Scientist: A histidine sits on a strand in this site, surrounded by hydrophobic patches and aspartates. The target is a DUF4314 domain-containing protein from Spirochaetota, and the binder is a nanobody, numbered sequentially along its chain.

Target: MDYECDSTLAELKKRFPAGALVELVKMEDGDSPPMGAKGEVLHVDALGTVHVLWETGSTLGIIPSVDEIRLVSEAQGGGNG

Starting nanobody: QVQLQESGGGLVQSGGSLRLSCAASRNDVRIYRMGWYRQAPGNQRELVASIYLDGFTNYVDSVKGRFTISRDIAENTVYLQMNSLNPEDTAVYYCKGSVVENKKRRSYWGKGTQVTVSS

A model of the two together, with the target as the first chain:
């Protein structure tokens, strides 16, 4: 619980703003959407979880230290991952 | 290692209420997501409700408006208030706690508590 956690959170919020379109690259969880699933970022919470509404209807969140998503910019023109 | 202990299950008449509790054996581990799953005979285990540390919740459609998940962060305990129960809710209810260990997702499960709703 140091300043590095807050700085990392700010970077996550900048990378994954609400409304960003993402693609699931890696998640090892029995509840996971299929790899390649598309979703829309709902928000990044204070603990760094990236909450996503997946096309499957799931809202299972991304833990950036272990999961992987990439940006799929179509309407925003943000960086591609 | 985290151990989860469910309580509050039982037999209840249709239309009744039950409150399930699930306590983690430790309060010094960050459990980023806790949830309730259920499994009825002949069915696969299904998510019922989940809650993240920030309070973000999710519910399966069949329980929306009837069930409420909540948690006590300090005690690492999650609750499921179940109202307007019907026989279709009869199942073994399992508590799940999710953590990150060694840069991997790890889930811990309770042993389950039986909920039986009679007509």
């Amino acid at each position: 619980m140091d300043y590095e956690c807050d700085s990392t959170l700010a970077e996550l919020k900048k990378r994954f703003p609400a409304g960003a379109l993402v693609e699931l690259v890696k998640m090892e969880d029995g509840d996971s959407p299929p790899m390649g699933a598309k979703g829309e970022v709902l928000h990044v919470d204070a603990l760094g979880t990236v909450h996503v509404l997946w096309e499957t209807g799931s809202t299972l969140g991304i833990i950036p230290s272990v999961d992987e998503i990439r940006l799929v910019s179509e309407a925003q023109g943000g960086g591609n991952g | 290692q985290v151990q989860l202990q469910e309580s509050g299950g039982g037999l209840v008449q249709s239309g009744g209420s039950l409150r399930l509790s699930c306590a983690a054996s430790r309060n010094d581990v960050r459990i980023y997501r806790m949830g309730w799953y259920r499994q009825a005979p002949g069915n696969q285990r299904e998510l019922v409700a989940s809650i993240y540390l920030d309070g973000f919740t999710n519910y399966v459609d069949s329980v929306k408006g009837r069930f409420t998940i909540s948690r006590d962060i300090a005690e690492n305990t999650v609750y499921l208030q179940m109202n307007s129960l019907n026989p279709e809710d009869t199942a073994v209810y399992y508590c799940k706690g999710s953590v990150v260990e060694n840069k991997k997702r790890r889930s811990y499960w309770g042993k389950g508590t039986q909920v039986t709703v009679s007509s």

How do they meet?

Colleague: All structures and outcomes here are computed predictions, untested by experiment. That histidine, the target's His51, lies against the binder's CDR2 residues Tyr52 and Phe56. CDR1 rests on the target's Leu60 and Ile63, while CDR3 reaches its Asp29, Asp31 and Asp67.

Scientist: Is the Lys103Tyr candidate predicted to be the better binder?

Colleague: No, predicted worse. This CDR3 lysine only grazes the target's Val66, and with tyrosine there is no reliable pose. So faint a contact doesn't explain the loss. The start remains the running best.

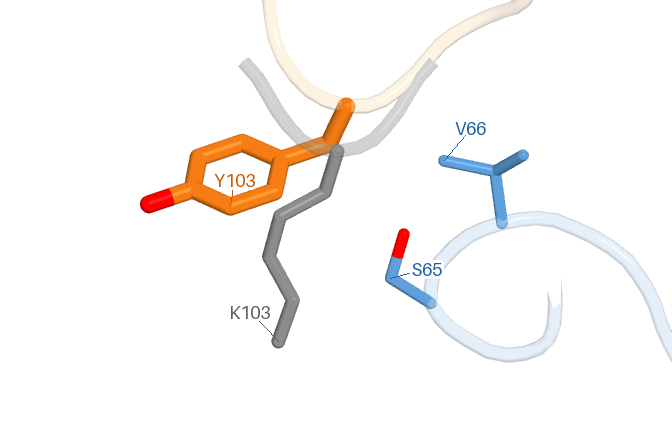
Lys103Tyr near target Ser65 and Val66, with the old side chain gray, the new one orange and target residues blue. Each close-up shows one of several predicted models, with close polar atoms joined by dashes; only those that persist from model to model count as bonds in the text.

Scientist: Does Leu53Ile/Asp54Gly/Phe56Ser improve recognition of the target?

Colleague: No, predicted recognition worsens greatly. In CDR2, Leu53 touches the target's Leu47, Asp54 hydrogen-bonds to its His43, and Phe56 covers its Leu42, His43, His51 and Thr59. The candidate cannot be placed with confidence. Losing the aromatic cover may matter, but the mutations aren't separated.

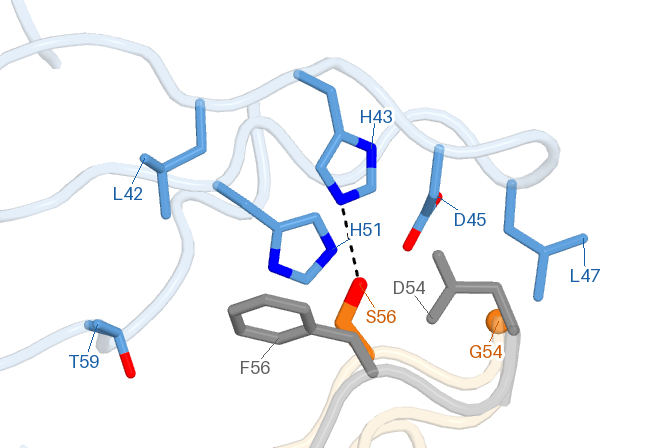
Phe56Ser and Asp54Gly with target Leu42, His43, Asp45 and His51.

Scientist: Would Asp54Thr be a step backward?

Colleague: No, a predicted step forward. The binder's Asp54 bonds to target His43 but sits beside another negative charge, target Asp45. Threonine instead hydrogen-bonds to Asp45 and nestles against it and target Leu47, though the binder's Tyr52 leaves target Thr49. Replacing repulsion with a hydrogen bond probably helps. This becomes the running best.

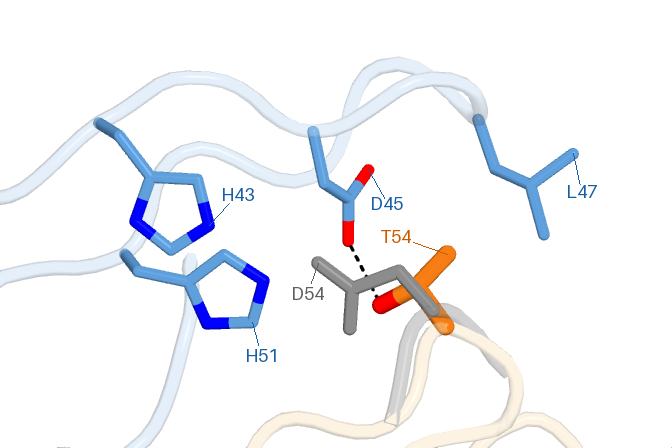
Asp54Thr with target His43, Asp45, Leu47 and His51.

Scientist: Tell me whether Tyr52Ser gains or loses affinity.

Colleague: It loses much of its predicted affinity. The tyrosine leans on target His51 and hydrogen-bonds to the backbone of target Gly61. Serine is probably too short for either job, and no dependable pose emerges.

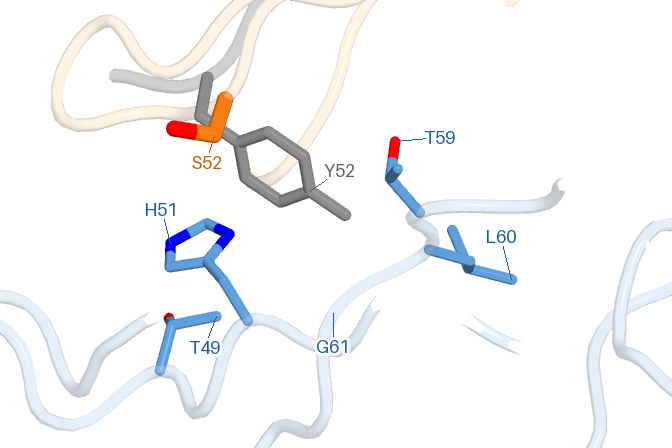
Tyr52Ser with target Thr49, His51 and Gly61.

Scientist: Is Tyr52His/Thr54Gln/Lys104Ile predicted to bind better?

Colleague: No, predicted far worse, with its placement uncertain. It replaces the CDR2 partners of the target's His51, Gly61 and Asp45, plus a CDR3 lysine that brushes its Val66. No single mutation can take the blame.

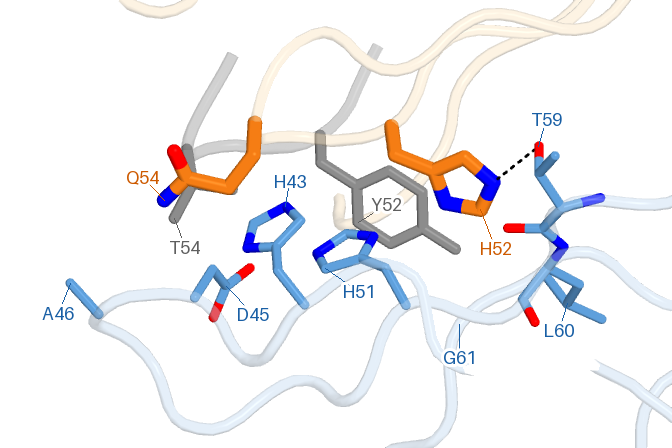
Tyr52His and Thr54Gln with target Asp45, His51 and Gly61.

Scientist: Does Thr54Ala/Asn58Arg/Arg105Glu confer improved recognition?

Colleague: No, modelled recognition worsens sharply, leaving no trustworthy pose. Arg105 in CDR3 forms salt bridges with the target's Asp29 and Asp67, bonds to its Gly61 backbone and lies along its Met27, Glu28 and Ile63. That acidic patch would plausibly repel glutamate. However, alanine also removes the hydroxyl that bonds to target Asp45, and the binder's Asn58, just touching target Thr59, changes too.

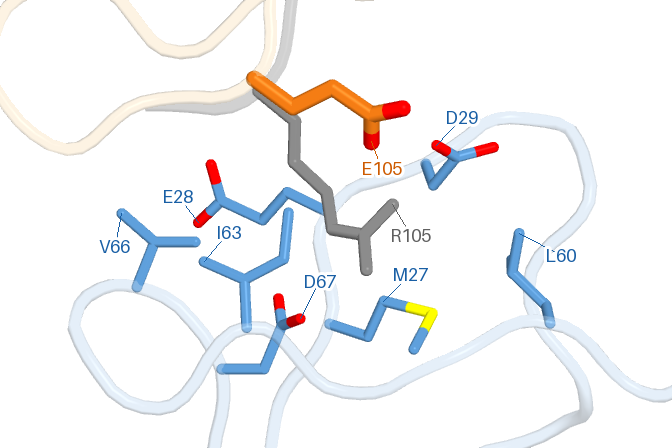
Arg105Glu laid onto the earlier design's pose, with target Met27, Glu28, Asp29 and Asp67.

Scientist: Would Val100Met set this binder back?

Colleague: Yes, predicted binding worsens greatly. This CDR3 valine rests on target Ile63, and the methionine candidate has no convincing placement. A longer side chain may not fit where the compact valine does.

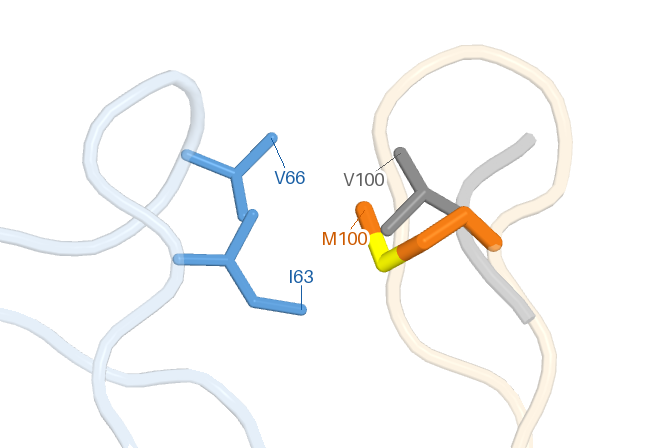
Val100Met with target Ile63 and Val66.

Scientist: Does Thr54Phe gain or lose affinity?

Colleague: It is predicted to lose a great deal. Phenylalanine touches the target's Ala46 and Leu47, and the binder's Tyr52 regains target Thr49, but the hydrogen bond and packing with target Asp45 disappear. Hydrophobic bulk seems a poor substitute for a small polar partner.

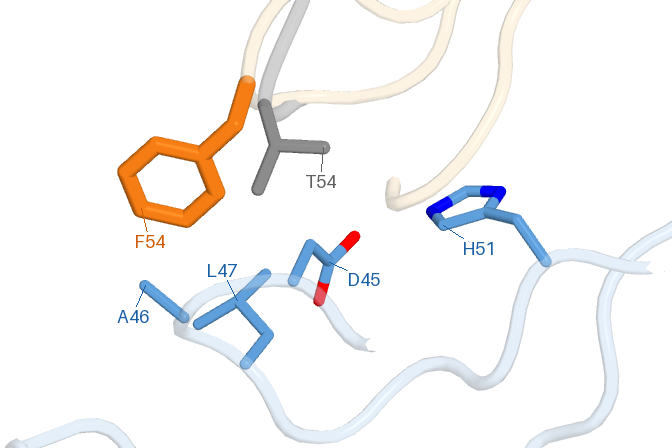
Thr54Phe with target Asp45, Ala46 and Leu47.

Scientist: Is Val100Tyr expected to be the better binder?

Colleague: No, predicted far worse. Valine's contact with target Ile63 gives way to an unresolved pose. As with methionine, limited room is a reasonable inference.

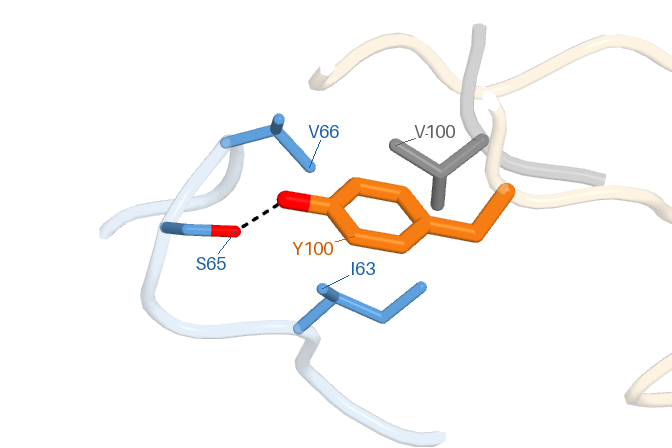
Val100Tyr with target Ile63, Ser65 and Val66.

Scientist: Does Arg30Pro improve recognition?

Colleague: Yes, predicted recognition improves, and the mutation joins the running best. This CDR1 arginine only skims target Leu47, and proline makes no lasting contact, so the contacts don't explain the gain. Proline restricts the backbone and might steady the loop.

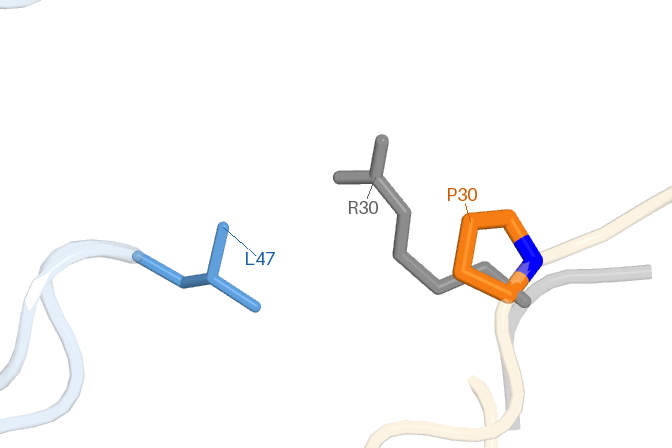
Arg30Pro with target Leu47.

Scientist: Would Asn58Ser/Lys96Ser/Lys103Gly be a step backward?

Colleague: No, a computed step forward, and all three are carried on. In CDR2, Ser58 hydrogen-bonds to target Thr59, where asparagine only packed. In CDR3, Ser96 gives up lysine's salt bridges to target Asp29 and Asp31, while Gly103 still just brushes target Val66. Elsewhere, the binder's Tyr52 and Phe56 pick up target Thr49 and Thr59 respectively, its Arg33 loses a salt bridge to target Asp31, and its Arg105 leaves target Ile63. Which mutation helps is unresolved, but those salt bridges appear dispensable in this combination.

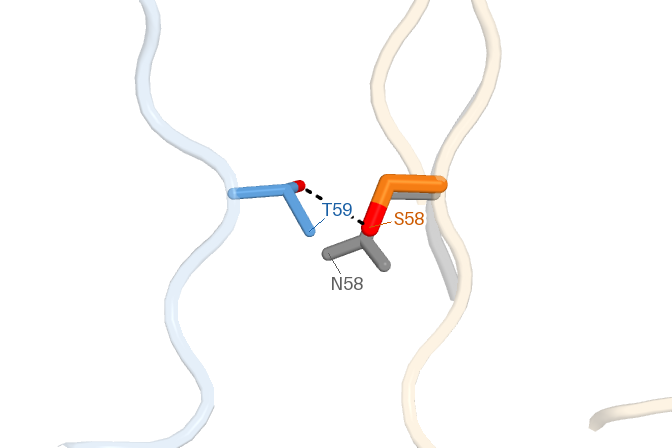
Asn58Ser with target Thr59.

Scientist: Tell me whether Tyr52Arg gains or loses affinity.

Colleague: Predicted affinity falls steeply, and no clear pose remains. Tyrosine lies against the target's Thr49 and His51 while bonding to its Gly61 backbone. Arginine can donate hydrogen bonds, but its flexible, charged chain probably cannot reproduce that fit.

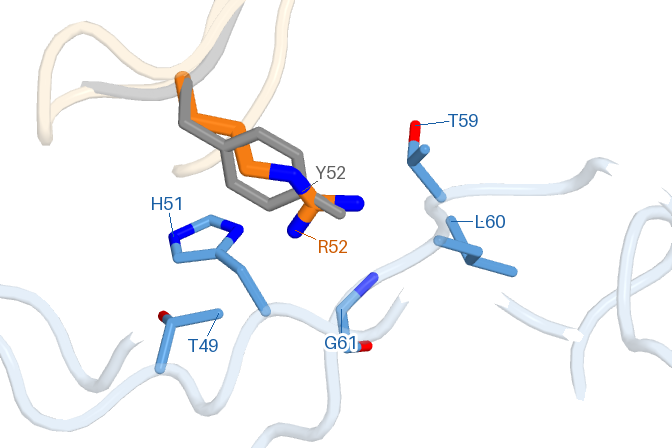
Tyr52Arg laid onto the earlier design's pose, with target Thr49, His51 and Gly61.

Scientist: Is Tyr32Trp/Arg33Val/Gly103Ala predicted to be the better binder?

Colleague: No, predicted far worse. In CDR1, Tyr32 sits on target Ile63 and Arg33 on target Leu60, while CDR3's Gly103 hardly reaches target Val66. Disturbed CDR1 packing is plausible, but simultaneous mutations and an unreliable pose leave the cause open.

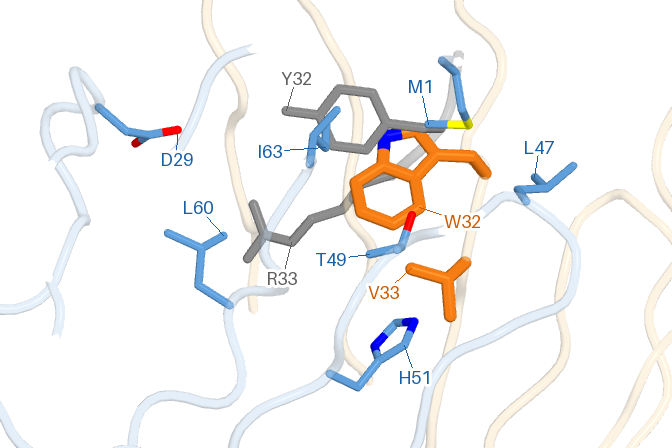
Tyr32Trp and Arg33Val with target Asp29, Leu60 and Ile63.

Scientist: Does Phe56Arg confer better recognition?

Colleague: No, computed recognition is far poorer. Arginine keeps phenylalanine's contacts with the target's Leu42, His43 and His51 and adds a hydrogen bond to His43, but loses its Thr59. This surface seems to prefer a flat, nonpolar ring even over an extra hydrogen bond.

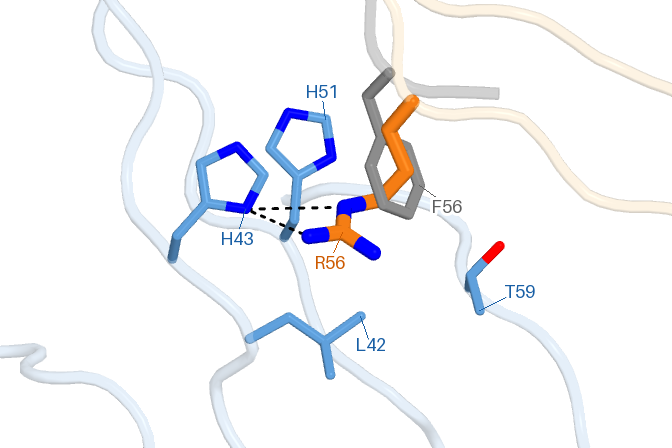
Phe56Arg with target Leu42, His43, His51 and Thr59.

Scientist: Would Arg33Ala be a step backward?

Colleague: Yes, a large one in predicted binding, with no settled pose. Arginine's long side chain lies against target Leu60, which alanine probably cannot reach. Here the mutation stands alone, showing that the binder's Arg33 matters in itself.

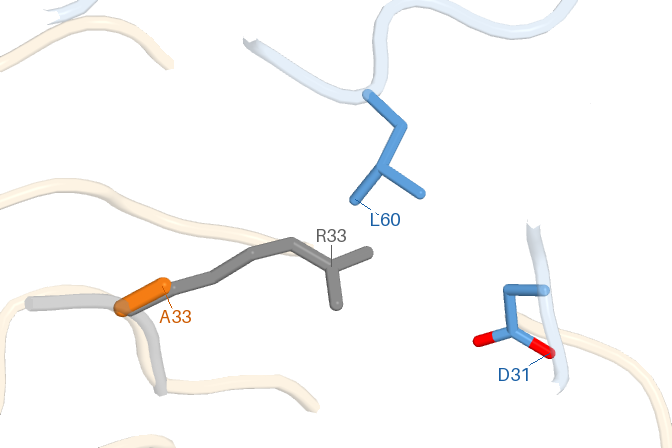
Arg33Ala laid onto the earlier design's pose, with target Asp31 and Leu60.

Scientist: Does Tyr32Glu/Tyr52Met/Thr54Ser gain or lose affinity?

Colleague: It loses heavily in predicted affinity and cannot be reliably positioned. The rings facing the target's Ile63 and His51 both go, as does threonine's methyl group near its Leu47. Their separate costs are unknown.

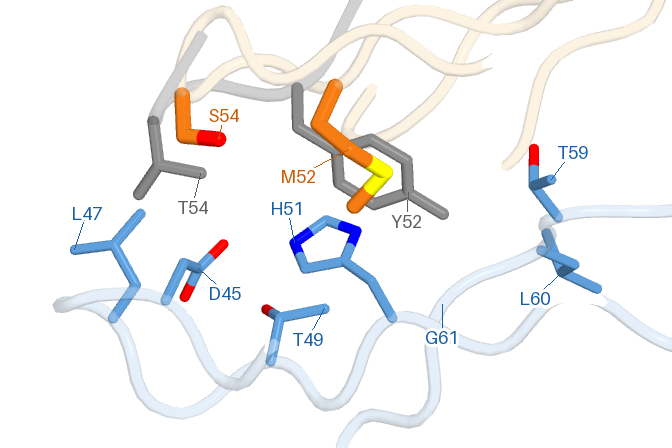
Tyr52Met and Thr54Ser with target Asp45, Leu47, His51 and Gly61.

Scientist: Is Tyr52Phe predicted to bind better?

Colleague: No, predicted far worse, without a credible pose. Phenylalanine retains a ring that could meet the target's Thr49 and His51 and lacks only the hydroxyl. That suggests the hydrogen bond to the target's Gly61 backbone is central.

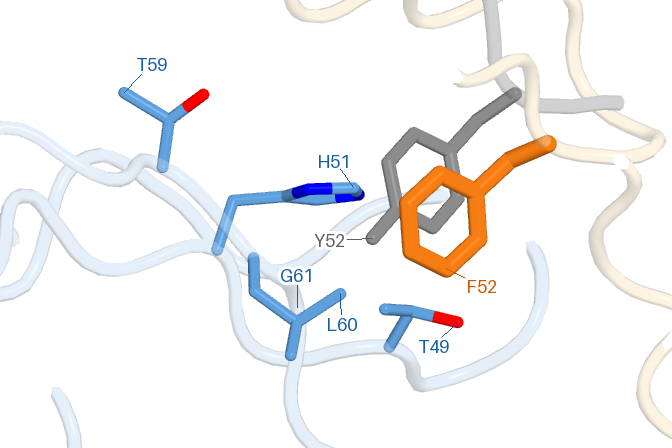
Tyr52Phe with target Thr49, His51 and Gly61.

Scientist: Which design comes out best overall?

Colleague: The one carrying Arg30Pro/Asp54Thr/Asn58Ser/Lys96Ser/Lys103Gly. It is predicted to bind far better than the start, with a confidently modelled interface.

Final nanobody: QVQLQESGGGLVQSGGSLRLSCAASRNDVPIYRMGWYRQAPGNQRELVASIYLTGFTSYVDSVKGRFTISRDIAENTVYLQMNSLNPEDTAVYYCSGSVVENGKRRSYWGKGTQVTVSS

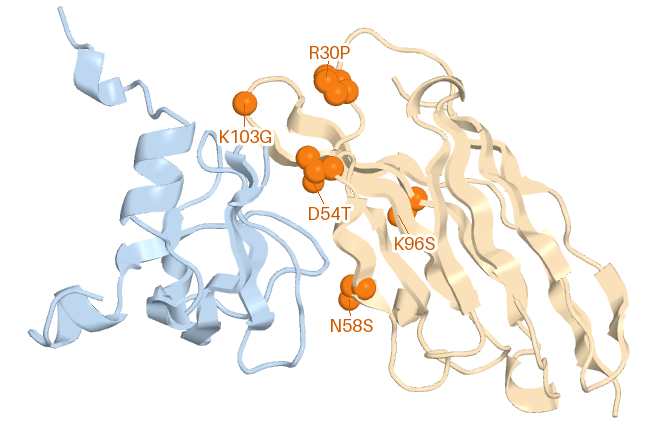
The whole final complex, with the target pale blue, the binder pale orange and side chains that differ from the start as orange spheres.

Scientist: So what does this target want from a binder?

Colleague: The predictions favor a CDR2 fitted to the target's strands. That means tyrosine at 52, with its ring on target His51 and its hydroxyl available to the Gly61 backbone, and phenylalanine at 56 across the target's Leu42, His43, His51 and Thr59. At 54 they favor threonine, a small, neutral hydrogen-bond partner for target Asp45. The binder's Leu53 and Ser58 add contacts with target Leu47 and Thr59.

Beyond CDR2, they favor Pro30 in CDR1 and keeping Arg33 against target Leu60. The binder's Tyr32 on target Ile63 and its Arg105 between target Asp29 and Asp67 also look worth keeping, though each changes only alongside other mutations.

They argue against negative charge or a bulky ring at binder position 54, larger side chains at 100, arginine at 56, trimming Arg33, and replacing Tyr52, even with phenylalanine.